The awkward thing about this site is that it is greasy and charged at once. The target is a cyanovirin-N domain-containing protein from the Colletotrichum orchidearum species complex. Ile45, Met63 and Phe144 want nonpolar cover, while Lys29, Glu47 and Glu55 carry charge close by, and Trp56 offers a broad aromatic face. An antibody has to serve all of them together. Everything here, structures and binding outcomes alike, comes from computer models; nothing has been measured.

Target sequence: MKAINALVLPALLANGALAGFSGFMGNCKFMAFSRGKDEKNPAIIYECPLKDGAEWPHISCSMVQLNDCFANRGGKLVISERGNFGHSCENCRYDPDNGVLDCQCGDGAGGKKDTYIWIGESVRTAAYGKVHCYGIIPGANCNF

Starting antibody, heavy then light: VH: QVQLQQSGAELVKPGASVKLSCKASGYTFTNSNINWVRQRPEQGLEWIGWIIINFDVQQYNEKFKGKATLTTDTSSSTAYMQLSRLTSEDSAVYFCAREESYGGSDYWGQGTLVTVSA VL: DIVMTQSPATLSVTPGDRVSLSCRASQSVGKRLHWYQQKSHESPRLLIKYTSYLESGIPSRFSGSGSGSDFTLSINSVEPEDVGVYYCQNDKKYPYTFGAGTKLELK

Predicted complex (target, then binder):
Amino acid sequence: MKAINALVLPALLANGALAGFSGFMGNCKFMAFSRGKDEKNPAIIYECPLKDGAEWPHISCSMVQLNDCFANRGGKLVISERGNFGHSCENCRYDPDNGVLDCQCGDGAGGKKDTYIWIGESVRTAAYGKVHCYGIIPGANCNF
Amino acid sequence: QVQLQQSGAELVKPGASVKLSCKASGYTFTNSNINWVRQRPEQGLEWIGWIIINFDVQQYNEKFKGKATLTTDTSSSTAYMQLSRLTSEDSAVYFCAREESYGGSDYWGQGTLVTVSA
Amino acid sequence: DIVMTQSPATLSVTPGDRVSLSCRASQSVGKRLHWYQQKSHESPRLLIKYTSYLESGIPSRFSGSGSGSDFTLSINSVEPEDVGVYYCQNDKKYPYTFGAGTKLELK
């Protein structure tokens, strides 16, 4: 896991990043991370209860296109509606244990920078167990 | 009725690769996922991984990363597992199994015996 | 990895007996626990999904209960055709894991 830096990481884990992180991460099952066929469309797939404590069959599976949630700004991942970071980043990885997306992103000057972001800064669960950012409706369901 | 028809037994030498097939019928292939499970002699069941077919996404047990490669051909409703760099530890029956809902593998193939012998 | 521990390893019974098979998870799996039956020389067969939901076509003498880390498969009145190995499996966290199985046999 790549951290912002050693001095900042403990504070993020204690206060800011964990607040957004603990919502769906505590209640949902990680299903998969995909970079897409062209390696430019990173997505996460989660299965969540329709509400706290709900059990099968009251669970829902959904996919978040992370391009809808984050942008690359000068080699740094930031929250942005439909920011399309995947088109200027590569080698993206997702750690489902801590909710960290990390990539190598173009810096606008011909170089690339290692960068990461807590997906919980943008990604949330909706009332019916759909993971999303910015209210953007997920694509196809995992179940049929 | 739902069926998963697996390919026939394989007898191979150490270091070889094999590609096992699992042909689905009786349901819409892309509406489900396919698990792969290993059963070694006198041992229990080990989950190898699965394909979430609708998204074309694989999830592997770390134990089998680099060993197993899971793919599908949706035009023939067939799932495949390639096993590479085989050793005697890979001798087992290999099952494919459908998961249509969140609740387990409801239909299983008949299994494919792979025997790795020097 | 979540370790699934089944007990007993072997259970010898008389037809008509009520039996219970135990499955323990090394950490909570919530209700994400499934039971399979495997008869000699056959593929596994799903009996119970998500702890307690009986799969279509499975006799009502089978039932499941539990939550978190402790689960039970019950057979209200064992039939001769129930001989086989019973496996529990979690799908809460990757990798999915099975217990070592409980062999049910007739006296």

Residues are numbered sequentially along each chain. In the starting model, heavy Phe55 sits against target Ile45, Met63 and Cys142, and heavy Asn31 against Phe144. Light Tyr94 covers Phe30 and Met31, light Tyr96 sits on Lys29, and light Tyr50 and Tyr53 meet Trp56. Each design below changes the incumbent, meaning the best version so far.

The first design combines heavy Glu100Arg (CDR-H3) with light Arg32Tyr (CDR-L1) and Lys92Leu (CDR-L3). Computed binding goes up, and all three substitutions are carried forward. Light Arg32 pairs with target Glu47 but also crowds Lys29, a like charge. Tyr32 gives up the salt bridge and rests on Lys29, which Leu92 now covers too. Relief from charge repulsion probably contributes. Heavy Arg100 makes no lasting contact.

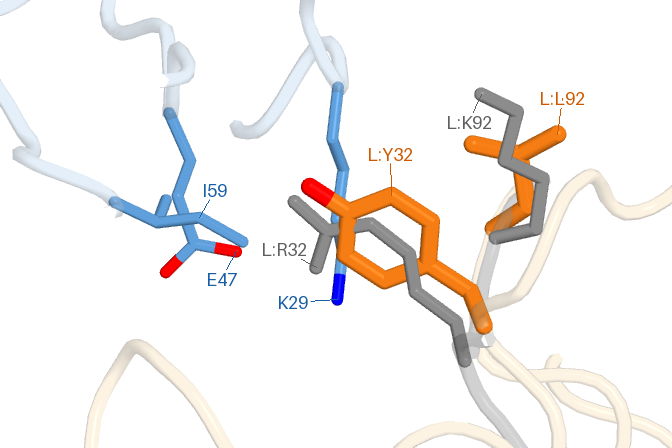
Light Arg32Tyr and Lys92Leu near target Lys29, Glu47 and Ile59, with old side chains gray, new ones orange and target residues blue. Dashes in these pictures mark polar contacts in a single prediction; only those that persist from model to model count as bonds in the text.

Next come heavy Asn54Gly (CDR-H2), light Tyr32Phe (CDR-L1) and light Tyr53Met (CDR-L2). Predicted binding is weaker, so the incumbent stays. Phe32 still covers target Lys29, but Met53 loses Trp56, including a hydrogen bond to its backbone, and moves to Pro57. Gly54 keeps only a light touch on Asn143. Lost polar contact may explain the drop, though the three changes can't be separated.

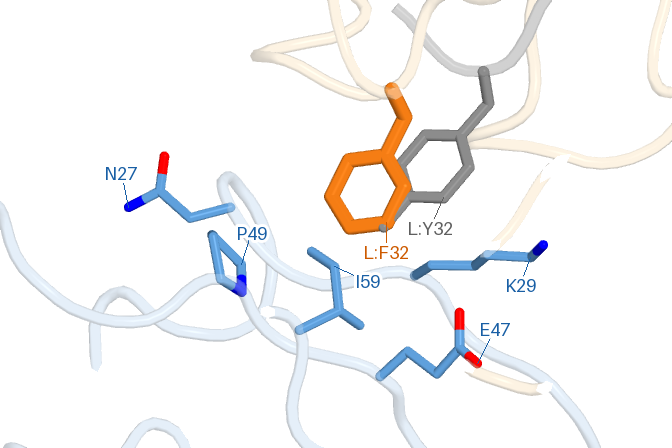
Light Tyr32Phe, shown with target Asn27, Lys29, Glu47, Pro49 and Ile59.

Consider heavy Asn31Asp (CDR-H1), heavy Gly103Ile (CDR-H3) and light Tyr96Leu (CDR-L3). The modelled interface deteriorates, and none of these is kept. Asp31 only grazes target Phe144, and Leu96 no longer reaches Lys29. Ile103 does gain Trp56, but heavy Gln59 loses its hydrogen bond to the backbone of Met31. Swapping an aromatic ring for leucine beside a lysine is a plausible part of the cost.

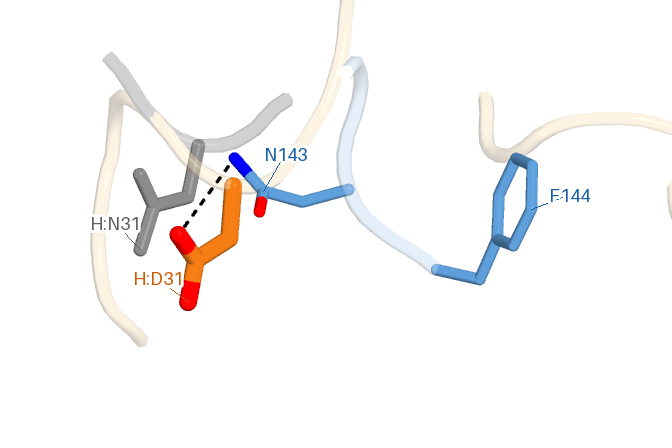
Heavy Asn31Asp beside target Asn143 and Phe144.

Another design carries heavy Asn31Ile (CDR-H1), heavy Phe55Asp (CDR-H2) and light Tyr32Glu (CDR-L1). This one is predicted to be severely harmful, and the incumbent is unchanged. The model no longer settles on a trustworthy binding arrangement, so there are no new contacts to read. In the incumbent, Phe55 lies against target Ile45, Met63 and Cys142; a negative charge there is a likely burden, but the other two changes may share the blame.

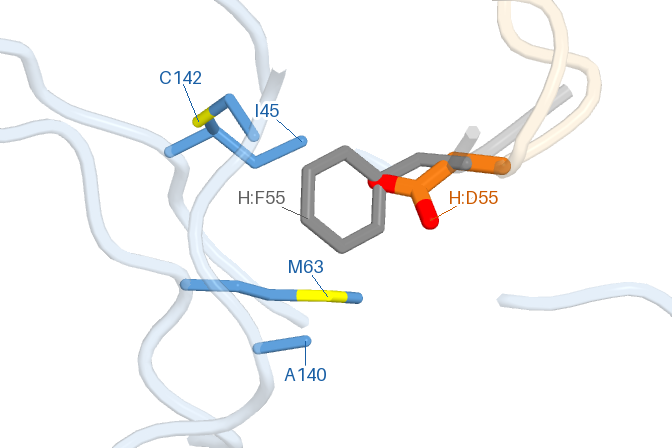
Heavy Phe55Asp, with the variant laid onto the earlier design's pose, near target Ile45, Met63, Ala140 and Cys142.

Now take heavy Tyr102Trp (CDR-H3) with light Tyr50Asp and Tyr53Phe (both CDR-L2). Computed binding goes down, and the incumbent holds. Trp102 shifts from target Trp56 to Pro57 and Ile59. Asp50 gives up Glu55 and Ile59 and just brushes Trp56, while Phe53 keeps Trp56 without the hydrogen bond to its backbone. A new salt bridge from light Lys93 to Asp97 doesn't make up the difference. Losing the large ring at light 50 is a reasonable suspect.

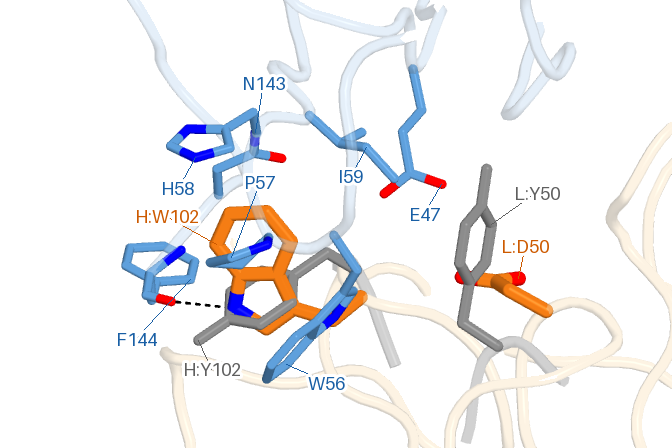
Heavy Tyr102Trp and light Tyr50Asp among target Glu47, Trp56, Pro57, His58, Ile59, Asn143 and Phe144.

The following design has heavy Ser32Pro (CDR-H1), heavy Tyr102Met (CDR-H3) and light Tyr53Arg (CDR-L2). It is predicted to be harmless, with binding about level, and the incumbent stays in place. Met102 keeps target Trp56, adds Ile59, and makes a hydrogen bond to Glu47 through its own backbone. Arg53 still lies on Trp56 but drops the hydrogen bond, and light Tyr50 loses Ile59. Gains and losses may simply offset.

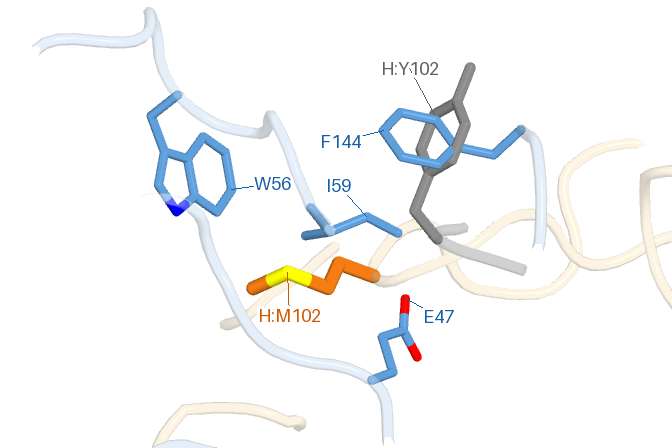
Heavy Tyr102Met near target Glu47, Trp56, Ile59 and Phe144.

What about three light-chain changes: Lys49Leu in the framework, with Tyr94Phe and Tyr96Gly in CDR-L3? Predicted binding is far weaker, and the incumbent survives. No dependable pose emerges. What is at stake is clear from the incumbent: Lys49 lies on target Trp56, Tyr94 contacts Met31 and hydrogen-bonds to its backbone, and Tyr96 covers Lys29. Phenylalanine can't supply that side-chain hydrogen bond and glycine has no side chain at all, so lost contact is a fair guess at the cause.

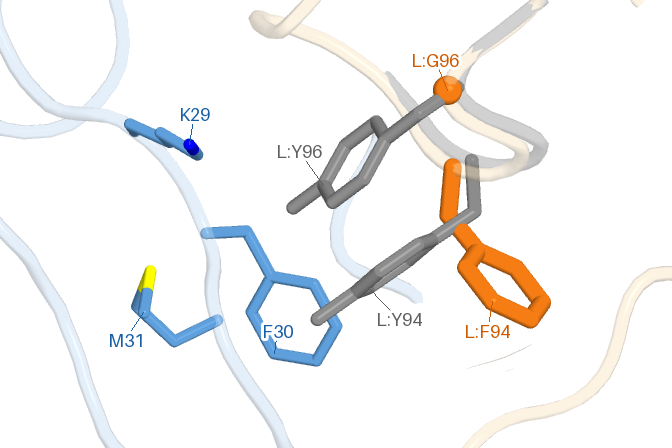
Light Tyr94Phe and Tyr96Gly, with the variant laid onto the earlier design's pose, near target Lys29, Phe30 and Met31.

Heavy Asn31Pro (CDR-H1) is then joined by light Tyr32Ser (CDR-L1) and light Leu92Val (CDR-L3). The modelled interface deteriorates badly, so nothing is carried forward. Again the pose is unreliable. Before the change, heavy Asn31 meets target Phe144, while light Tyr32 and Leu92 both cover Lys29. Serine is probably too small to replace the tyrosine ring, but the model can't say which substitution matters most.

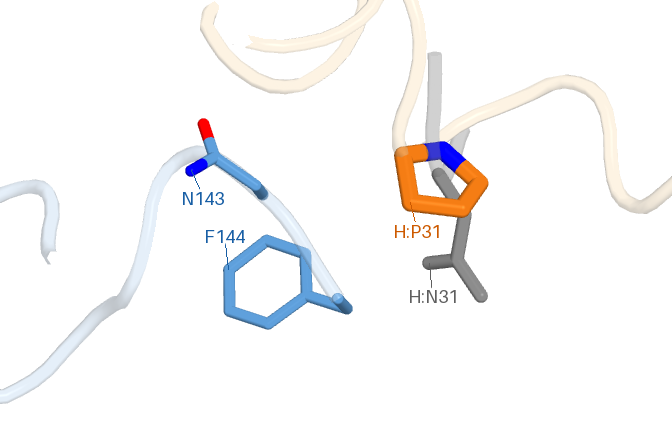
Heavy Asn31Pro beside target Asn143 and Phe144.

Two neighbours in CDR-H2 change next, heavy Asn54Gln and heavy Phe55Tyr. Computed binding goes down, and the incumbent remains. Gln54 actually gains a hydrogen bond to the backbone of target Asn141. Tyr55 keeps Ile45 and Met63 but trades Cys142 for Ala140. The added hydroxyl may sit poorly in such nonpolar company.

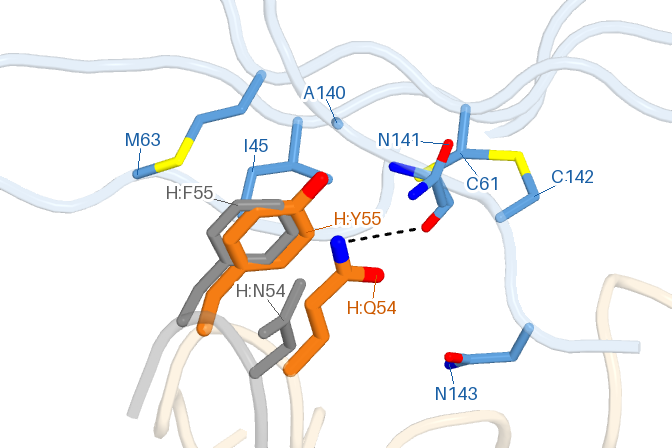
Heavy Asn54Gln and Phe55Tyr among target Ile45, Cys61, Met63, Ala140, Asn141, Cys142 and Asn143.

Heavy Ser32Asp (CDR-H1) and light Tyr50Lys (CDR-L2) make up another design. The pair is predicted to be harmful, and the incumbent keeps its place. Lys50 might be expected to like target Glu55, yet it only skims that residue and abandons Trp56 and Ile59. Asp32 loses its slight contact with Asn143, and heavy Ser101 lets go of Asn143 as well. The missing aromatic surface at light 50 likely outweighs the opposite charge.

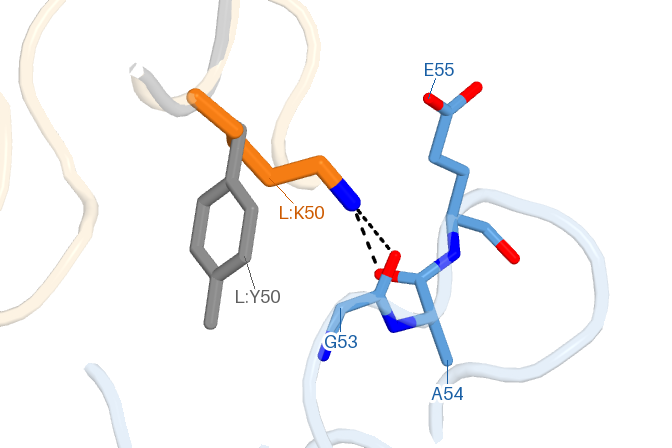
Light Tyr50Lys, with the old binder laid onto the new pose, near target Gly53, Ala54 and Glu55.

Heavy Asn31Ser (CDR-H1), heavy Phe55Tyr (CDR-H2) and light Tyr53Thr (CDR-L2) come together here. Predicted binding is weaker, and the incumbent stands. Ser31 only grazes target Asn143 and Phe144. Thr53 holds the hydrogen bond to the backbone of Trp56 but loses the broader contact. Tyr55 touches the same Ile45, Met63 and Cys142 as Phe55 does, so the contacts alone don't show what its extra polarity might cost.

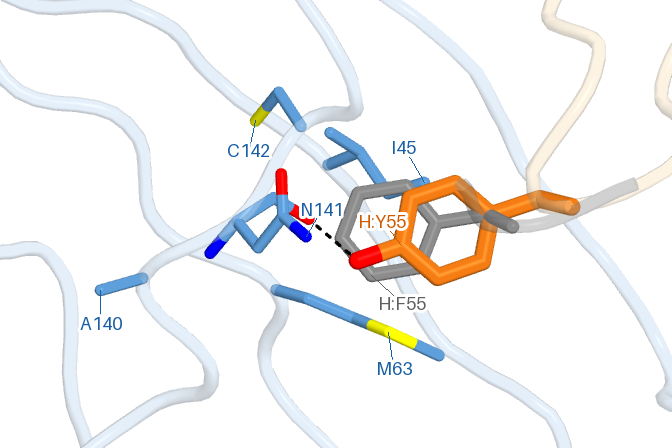
Heavy Phe55Tyr near target Ile45, Met63, Ala140, Asn141 and Cys142.

Heavy Asp56Ile (CDR-H2) and light Asp91Tyr (CDR-L3) are paired next. Binding is computed as essentially unchanged, and the incumbent is retained. Tyr91 loses the salt bridge to target Lys29 but keeps the hydrogen bond made by its own backbone. Residue 56 grazes Lys37 either way. Several neighbouring contacts also disappear, while heavy Asn54 gains Phe144; the contacts don't clearly account for the level result.

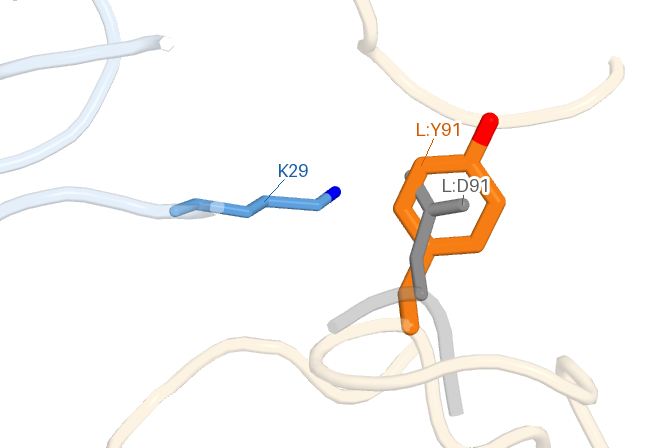
Light Asp91Tyr beside target Lys29.

Heavy Asn31Ser (CDR-H1) and light Tyr53Thr (CDR-L2) now return without the change at heavy 55. They are predicted to be harmless together, at about the incumbent's level, and are not carried forward. Ser31 still only brushes target Asn143 and Phe144, and Thr53 moves from Trp56 to Pro57. Light Tyr32 gains Trp56 and a hydrogen bond to the backbone of Glu47, perhaps as compensation. Set beside the earlier trio, this isolates heavy Phe55Tyr as the harmful part in that setting.

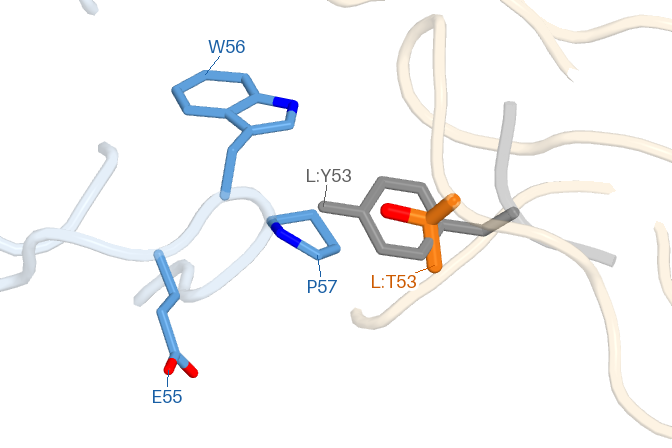
Light Tyr53Thr near target Glu55, Trp56 and Pro57.

Then there is heavy Asn54Asp with heavy Phe55Leu (both CDR-H2) and light Tyr50Ser (CDR-L2). The modelled interface deteriorates, leaving the incumbent as it was. Leu55 abandons target Ile45, Met63 and Cys142 for Phe144. Ser50 swaps Glu55, Trp56 and Ile59 for His58, and heavy Gln59 loses its hydrogen bond to Met31's backbone. Leucine is greasy but smaller than phenylalanine, which may leave the pocket underfilled.

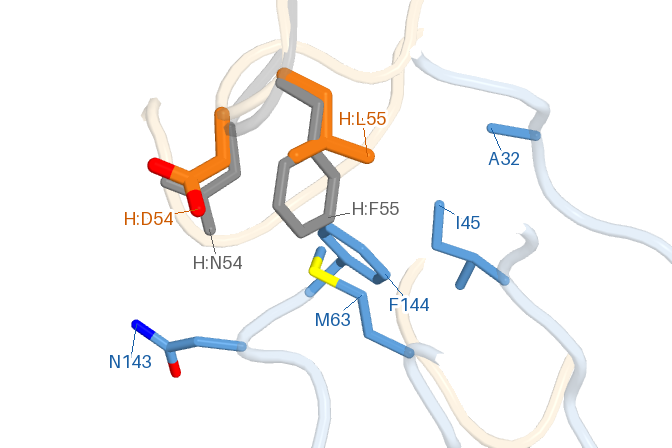
Heavy Asn54Asp and Phe55Leu, with the old binder laid onto the new pose, near target Ala32, Ile45, Met63, Asn143 and Phe144.

Heavy Ser101Leu and Tyr102Glu (both CDR-H3) are combined with light Gly30Leu (CDR-L1). Computed binding goes up, and this trio joins the incumbent. Leu101 trades Ser101's contacts with target Asn143 for Glu47 and Ile59. Glu102 leaves Trp56 and barely meets Pro57. Leu30 reaches Asn27, and light Tyr32 gains a hydrogen bond to that residue's backbone. New nonpolar contact with Ile59 probably helps, though the three aren't tested apart.

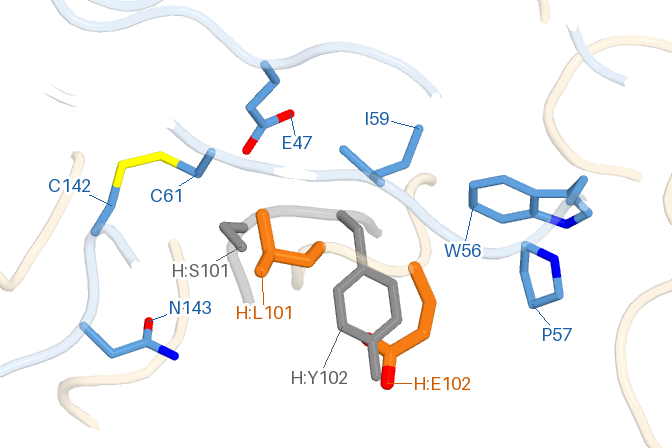
Heavy Ser101Leu and Tyr102Glu among target Glu47, Trp56, Pro57, Ile59, Cys61, Cys142 and Asn143.

Heavy Asn54Gln comes back, this time with heavy Val57Ile (both CDR-H2) and with Phe55 intact. Predicted binding is stronger, and both substitutions are kept. Gln54 hydrogen-bonds to the backbones of target Asn141 and Asn143 and lies against Cys142 and Asn143, where Asn54 only grazes. Ile57 stays on Ala32. Glutamine's longer side chain is a likely contributor, but the share owed to Ile57 is unknown.

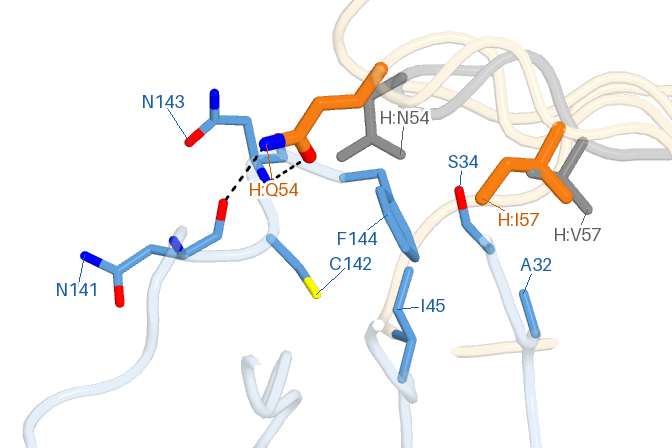
Heavy Asn54Gln and Val57Ile near target Ala32, Ser34, Ile45, Asn141, Cys142, Asn143 and Phe144.

That last design is the overall best, with predicted binding far stronger than the starting antibody's.

Final design, heavy then light: VH: QVQLQQSGAELVKPGASVKLSCKASGYTFTNSNINWVRQRPEQGLEWIGWIIIQFDIQQYNEKFKGKATLTTDTSSSTAYMQLSRLTSEDSAVYFCARERLEGGSDYWGQGTLVTVSA VL: DIVMTQSPATLSVTPGDRVSLSCRASQSVLKYLHWYQQKSHESPRLLIKYTSYLESGIPSRFSGSGSGSDFTLSINSVEPEDVGVYYCQNDLKYPYTFGAGTKLELK

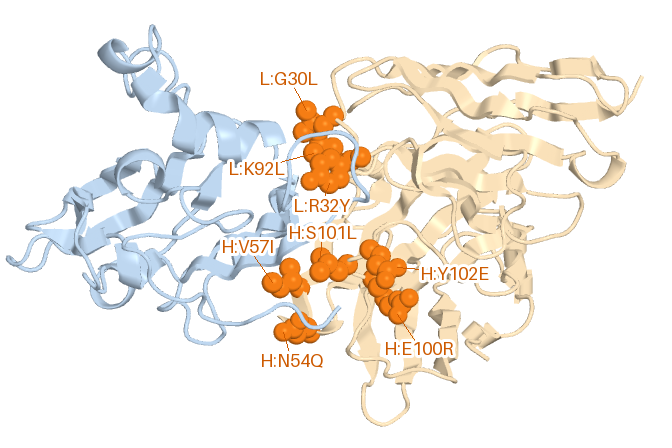
The whole final complex, target pale blue and binder pale orange, with side chains that differ from the start as orange spheres.

So what does this target want? The predictions favor a large, purely nonpolar ring at heavy 55, against target Ile45 and Met63. Tyrosine there is the best-isolated loss; leucine and aspartate also appear only in weaker designs. Beside it, glutamine at heavy 54 looks useful for reaching the backbones of Asn141 and Asn143, provided Phe55 stays. Leucine at heavy 101 suits Ile59, and Gln59 is worth keeping for its hydrogen bond to Met31.

On the light chain, keep aromatic side chains at 32 and 96 over Lys29, with leucine at 92 alongside. Keep Tyr94 for Met31 and its backbone, and Tyr50 for the surface around Trp56, Pro57 and Ile59. Every replacement tried at 50 and 96 sits in a weaker design, but always with company, so treat those as strong hints.

Other positions are more forgiving. Light 53 accepts arginine or threonine in designs that hold level, heavy 102 tolerates methionine and even glutamate, and heavy 31 accepts serine, though designs with aspartate, isoleucine or proline there fare worse. Above all, avoid adding charge or stray polarity to the greasy pocket, bringing positive charge up to Lys29, or trimming the rings that cover it.